# Fitting an antibody to the S4 domain of a tyrosine–tRNA ligase

An arginine on a helix sits at the heart of this binding site, where the heavy and light chains of an antibody Fv meet the target. That target is the S4 RNA-binding domain of tyrosine–tRNA ligase from Staphylococcus aureus.

Target sequence: TNIVEVLIETGISPSKRQAREDVNNGAIYINGERQQDVNYALAPEDKIDGEFTIIRRGKKKYFMVNYQ

Starting antibody: VH: EVQLVESGGGLVQPGGSLRLSCAASGFTFSDFYMNWVRQAPGKGLEWVGEIGTKRSKSTTHYAESVKGRFTISRDDSKNSLYLQMNSLKTEDTAVYYCARFPLNSDDSDNEDERKDPWGQGTTVTVSS VL: DIVMTQTPLSLSVTPGQPASISCKSSQSLRSKEGTNFLNWVLQKPGQSPQRLIYEASNRDSGVPDRFSGSGSGTDFTLKISRVEAEDVGVYYCMQSYDLPTFGQGTKLEIK

Modelled complex:
Amino acid sequence: TNIVEVLIETGISPSKRQAREDVNNGAIYINGERQQDVNYALAPEDKIDGEFTIIRRGKKKYFMVNYQ
Amino acid sequence: EVQLVESGGGLVQPGGSLRLSCAASGFTFSDFYMNWVRQAPGKGLEWVGEIGTKRSKSTTHYAESVKGRFTISRDDSKNSLYLQMNSLKTEDTAVYYCARFPLNSDDSDNEDERKDPWGQGTTVTVSS
Amino acid sequence: DIVMTQTPLSLSVTPGQPASISCKSSQSLRSKEGTNFLNWVLQKPGQSPQRLIYEASNRDSGVPDRFSGSGSGTDFTLKISRVEAEDVGVYYCMQSYDLPTFGQGTKLEIK
């Protein structure tokens, strides 16, 4: 699943243009690690215990992405 | 008093190259995505591409019709946007506009910075 | 790419009468928070384009209140309550949700 689509579906970013900007400007962290590739697809290793991923937008906004 | 002024248009043969410039004033140029839009004679508006801010490493995106042939760049110290057009085709004949399309409406004062300024356009004619 | 479809493509209106232009997008332009990334742009004869409406329903500064935008998601409408001679030109919808794209334009004429 592409990172831009995840940001849209979760509401972390309001539009695809903004999602790409958020990734490109270094505001997006996946489980604490910065992601700046707009083509990145979330991998199984991005799931903590196979259940969720923690995404941070900017300095203080944390989101939990739950998988089923 | 936001202004965008395009220049560099002209007559060029198919296969040729041309470089367009857009001079910006009246706003903080470096804070905004900048765009090129074109309009072929008697036709509608067509988005050509965009370039992001320095913070986003000036990432560019292009319409499929120009990808690989056109390159957008910016010089924030000169408040200038550029379009390098290579391998020009007759279908590239158009008036070219630079335009500011904000990512969102929350950044600034409505009166001055939420107007989507367009330049007056510069004409490119690609003909044998 | 998000395809924007305008109807009608041409409109001839008696002065003082209303006009309505439809714009439909191939994908939703609405954020989870409810913002619609849809703009209306007018190009008067011989002039550069100018934005009239942003976020589907908000008029830019200096745009007369006879212009109103409405709609959400994939269906949007621009209405002119009483058309005046100065309103002639070509109206475009434009989305900025993804890489920007325009509708084909609607030419408004006075008859």

Numbering runs sequentially along each chain, without following an antibody scheme. Every structure and outcome here reflects a computer model's picture of the interface, with nothing measured in a lab.

The arginine is target R17. At the start, it forms a salt bridge with heavy-chain E50 and hydrogen bonds with the backbone of heavy-chain F101 and P102. Nearby, heavy-chain Y33 and S56 hydrogen-bond to target E21, while the light chain covers target P14 through K16. Each mutant is compared with its parent, the best design so far.

## The heavy-chain loops along the helix

What does heavy-chain L103V do in CDR-H3? The mutant is expected to be a weaker binder, so the parent stays. Like leucine, the shorter valine rests against target R17, Q18 and E21. Around it, hydrogen bonds shift: heavy-chain S56 lets go of target E21, light-chain Q27 releases target K16, and heavy-chain N104 holds target Q18 by its backbone instead. These changes may outweigh new contacts with target N25.

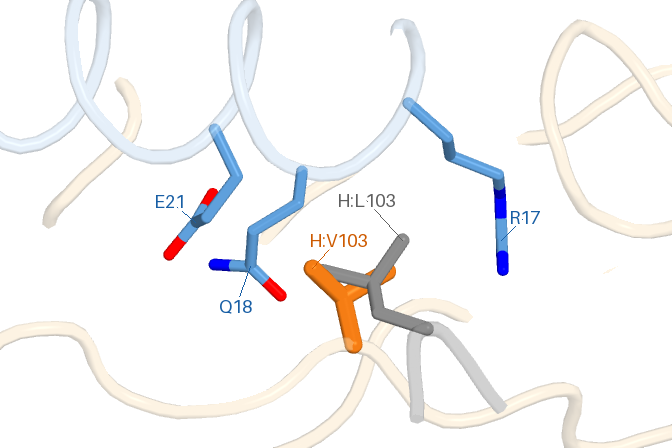
Heavy-chain L103V, with the old side chain in gray, the new one in orange, and target R17, Q18 and E21 in blue. Only one of the repeated predictions is pictured each time, with dashes for its possible hydrogen bonds; the text goes by what most predictions agree on, which may be fewer bonds.

How about heavy-chain K57R + E113D with light-chain E33K? Predicted binding is about the same, and none is kept. In CDR-H2, the lysine only grazes target Q36, whereas arginine lies against it and hydrogen-bonds to its backbone. The other mutated positions have no lasting target contact before or after. Hydrogen bonds lost elsewhere, to target E21 and K16, may offset the gain.

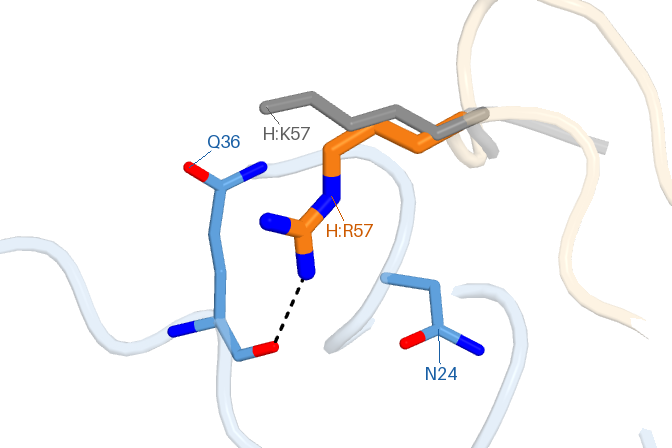
Heavy-chain K57R beside target N24 and Q36.

## Where both chains meet target R17

What follows from heavy-chain T59H + P102Q with light-chain Y97M? A weaker binder is expected, and the parent stands. In CDR-H2, histidine makes fuller contact with target N24 than threonine does, and in CDR-H3, glutamine retains proline's backbone bond to target R17. In CDR-L3, methionine keeps tyrosine's backbone bonds but gives up its packing against target K16. Heavy-chain N104 also loses its bond to target Q18. No single mutation can be blamed.

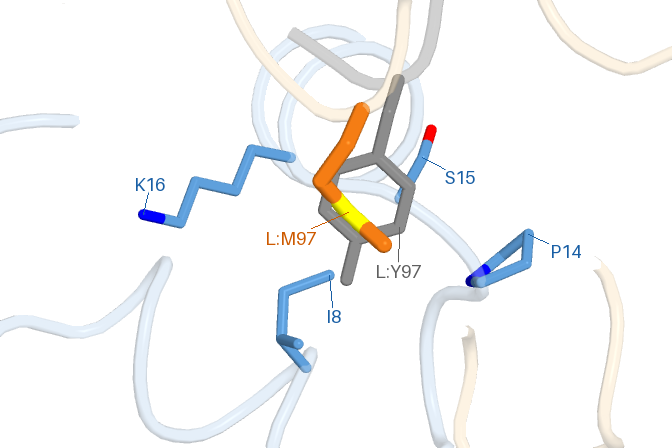
Light-chain Y97M with target I8, P14, S15 and K16.

What happens with light-chain P100E, in CDR-L3? This mutant is expected to be a far weaker binder and is dropped. Proline's packing against target R17 becomes a salt bridge, but heavy-chain P102 loses its backbone bond to that arginine, and heavy-chain Y33 and S56 lose their hydrogen bonds to target E21. Since the arginine already has an acidic partner, another may pull the surrounding network out of line.

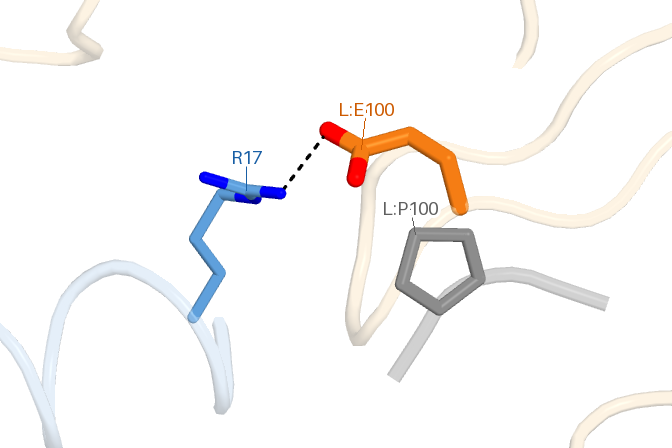
Light-chain P100E next to target R17.

How does heavy-chain E50Y fare with light-chain F37H? The pair is expected to make a much weaker binder and is discarded. In the parent, the CDR-H2 glutamate pairs with target R17, and the CDR-L1 phenylalanine covers target P14 and S15. The mutant cannot be placed reliably, so its contacts are unknown. Losing the charge pair is a plausible cause, though the more polar histidine could contribute.

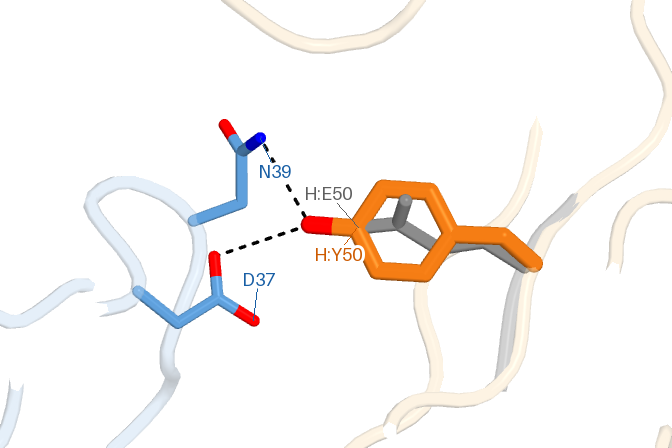
Heavy-chain E50Y with target D37 and N39, the parent overlaid on the mutant's pose.

## CDR-H2 and the CDR3 loops

What comes of heavy-chain K57R + S105H? The result is expected to be a slightly stronger binder, and it becomes the parent. Arginine again turns a glancing contact with target Q36 into a hydrogen bond to its backbone, this time with no losses elsewhere. Neither serine nor histidine at the CDR-H3 position steadily touches the target. Arginine's reach may be what helps, but its effect is not isolated.

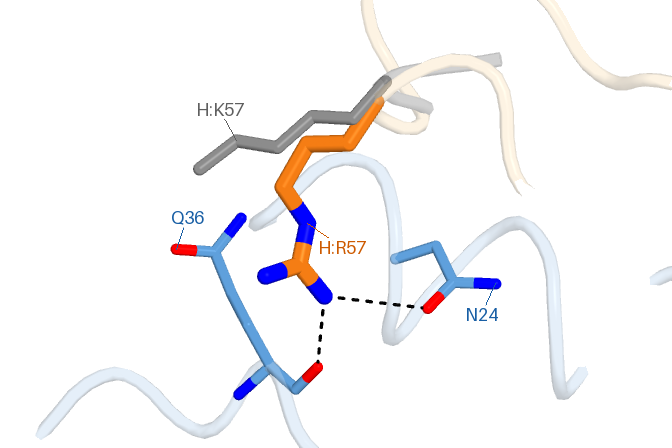
Heavy-chain K57R near target N24 and Q36.

What is the effect of heavy-chain P102G? Binding is expected to weaken, so proline stays. The backbone bond to target R17 survives, and heavy-chain D106 gains a salt bridge to target R57, while light-chain L99 slips off target R20. Glycine may loosen a loop that proline restrains, but the contacts do not clearly explain the result.

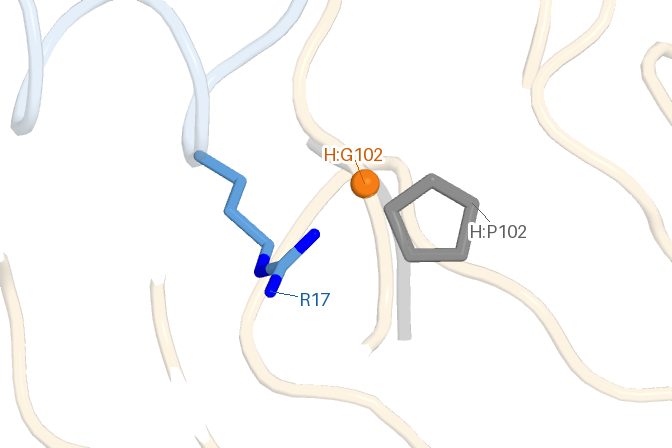
Heavy-chain P102G alongside target R17.

And light-chain P100I? This one is expected to be a stronger binder and takes over as the parent. Isoleucine only brushes target R17, where proline sits snugly against it. Elsewhere, heavy-chain R57 gains a hydrogen bond to the backbone of target N24, and light-chain L99 leaves target R20. The gain has no obvious local explanation, although isoleucine, unlike glutamate, leaves the bonds around target R17 and E21 intact.

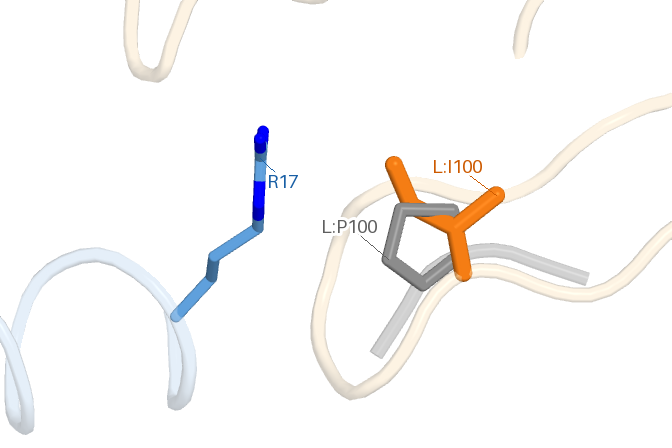
Light-chain P100I beside target R17.

Where does heavy-chain P102G + D106E land? It is expected to bind about as well as the parent, which is retained. Glycine preserves the backbone bond to target R17, and neither acid at heavy-chain 106 holds a steady contact. New contacts form with target N25 and P14, while the bond to the backbone of target N24 goes. Glycine's earlier cost may be masked by its companion mutation or the changed parent.

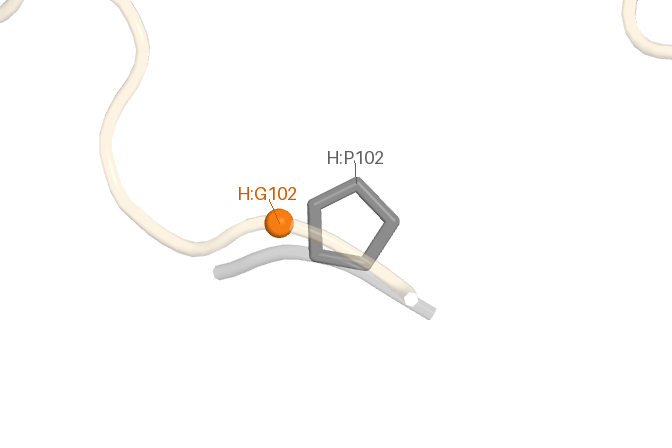
Heavy-chain P102G, with no target residue near enough to draw.

## Around target E21

What does heavy-chain L103V + D107G bring? Little change in binding is expected, and the parent carries on. Leucine touches target R17 and E21 in this parent, whereas valine touches target Q18 and E21. Heavy-chain 107 has no stable contact in either form. A new backbone bond from heavy-chain N104 to target Q18 may balance lost hydrogen bonds to target E21 and N24.

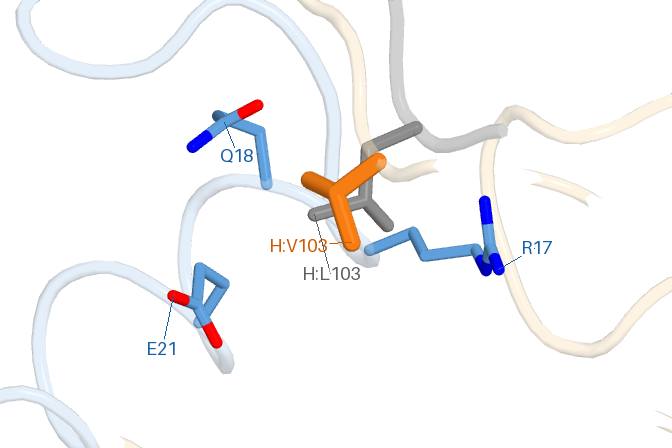
Heavy-chain L103V among target R17, Q18 and E21.

How does the interface respond to heavy-chain Y33R + S56N + L103D? A far weaker binder is expected, and all three are left behind. In CDR-H1, arginine replaces tyrosine's hydrogen bond to target E21 with a salt bridge, but brings positive charge close to target R17. Aspartate trades leucine's packing for negative charge beside target E21. In CDR-H2, asparagine bonds to target N25 and the backbone of E21, where serine holds that glutamate's side chain.

Heavy-chain F101 also loses its backbone bond to target R17. Repulsion probably outweighs the gains, which include salt bridges to target R57 and K61. Where opposite target charges sit side by side, a residue attracted to one can easily be repelled by the other.

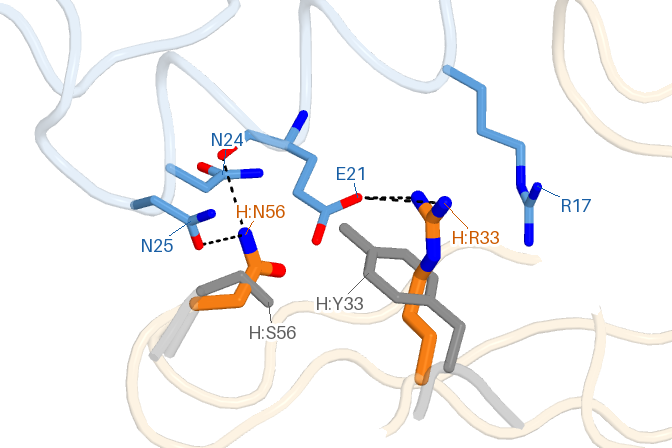
Heavy-chain Y33R + S56N with target R17, E21, N24 and N25.

What about heavy-chain G52S + L103V + D116E? Together they are expected to give a stronger binder, which becomes the parent. Valine adds target Q18 to leucine's contacts with R17 and E21. Heavy-chain N104 gains a backbone bond to target Q18, and heavy-chain D106 a salt bridge to target R57, though the bond to the backbone of target N24 is lost.

Heavy-chain 52 in CDR-H2 and 116 in CDR-H3 make no persistent target contact before or after. Because valine brings no improvement in the earlier mutants, these companions may help by shaping the loops. The credit belongs to the combination.

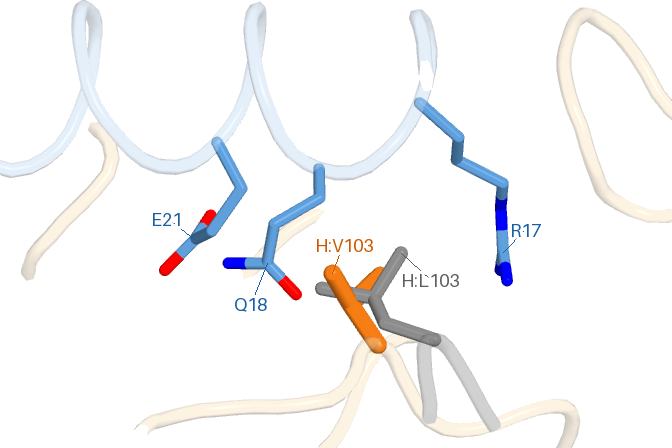
Heavy-chain L103V facing target R17, Q18 and E21.

## The heavy-chain side of target R17

What results from heavy-chain E50Y + V103T + H105Y? The mutant is expected to be a much weaker binder and is set aside. It replaces the glutamate paired with target R17, the valine lying against the target helix, and a histidine that skims target Q18. No dependable bound arrangement emerges, so new contacts cannot be read. Heavy-chain E50Y is shared with the earlier mutant that could not be placed, making it the likely culprit.

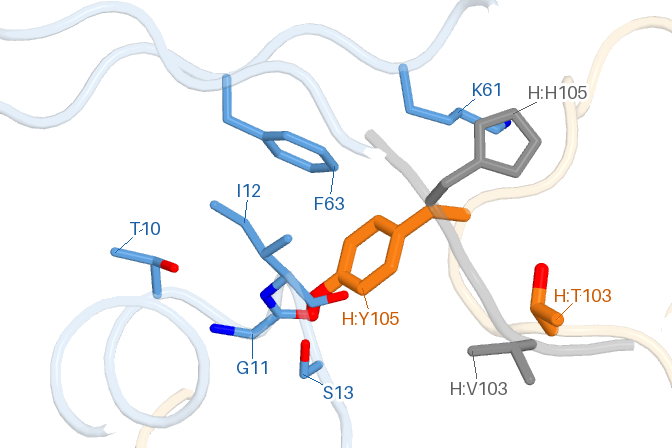
Heavy-chain V103T + H105Y with target T10, G11, I12, S13, K61 and F63, the parent superimposed on the mutant's pose.

What does heavy-chain E50T do alone? It is expected to yield a far weaker binder, so glutamate stays. Short, neutral threonine cannot reproduce the salt bridge to target R17, and the antibody's placement again becomes uncertain. With only this position changed, the result suggests that the charge pair anchors the interface.

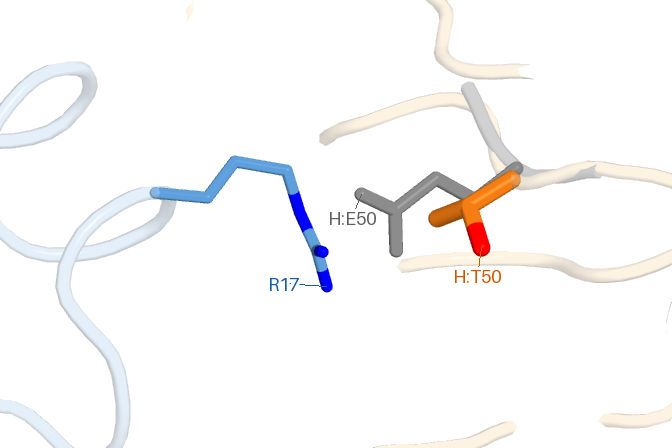
Heavy-chain E50T and target R17, with the parent aligned to the mutant's pose.

## CDR-L1 at the rim

How does light-chain K32Y compare? It is expected to be neither a clearly stronger nor a weaker binder, and is not adopted. Lysine hydrogen-bonds to the backbone of target E9 and touches G11, while tyrosine lies across target T10 and G11. The ring's packing may compensate for the lost bond, although heavy-chain contacts also rearrange.

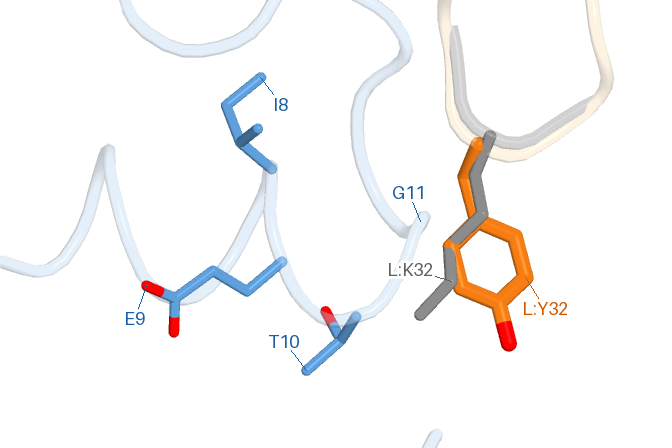
Light-chain K32Y with target I8, E9, T10 and G11.

## The whole interface

The best design carries heavy-chain G52S + K57R + L103V + S105H + D116E and light-chain P100I. It is expected to be a far stronger binder than the starting antibody, and its interface is predicted with confidence.

Final antibody: VH: EVQLVESGGGLVQPGGSLRLSCAASGFTFSDFYMNWVRQAPGKGLEWVGEISTKRSRSTTHYAESVKGRFTISRDDSKNSLYLQMNSLKTEDTAVYYCARFPVNHDDSDNEDERKEPWGQGTTVTVSS VL: DIVMTQTPLSLSVTPGQPASISCKSSQSLRSKEGTNFLNWVLQKPGQSPQRLIYEASNRDSGVPDRFSGSGSGTDFTLKISRVEAEDVGVYYCMQSYDLITFGQGTKLEIK

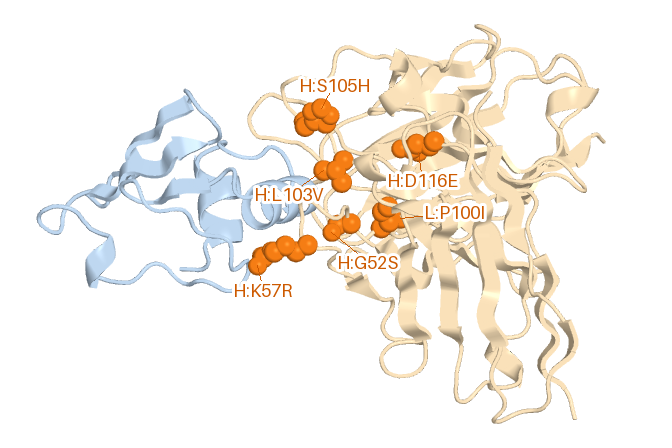
The final complex, with the target in pale blue, the antibody in pale orange, and side chains that differ from the start as orange spheres.

Above all, the predictions favor glutamate at heavy-chain 50 opposite target R17, supported by the backbone of heavy-chain F101 and P102. Around target E21 they favor neutral partners: hydroxyl groups at heavy-chain Y33 and S56, and a hydrophobic side chain at heavy-chain 103, where the choice of valine or leucine depends on the surrounding sequence. Farther out, heavy-chain R57 offers hydrogen bonds to target N24 and Q36, and acidic heavy-chain D106 pairs with target R57 and K61.

The favored design also keeps aromatic light-chain F37 and Y97 over target P14 through K16, and acidic light-chain D98 against target R20, though none is tested alone. Nonpolar isoleucine is preferred at light-chain 100, while light-chain 32 accepts lysine or tyrosine.

The predictions argue against removing the heavy-chain E50 anchor or crowding new charges around target R17 and E21, even when they form a salt bridge. Proline remains the safer choice at heavy-chain 102.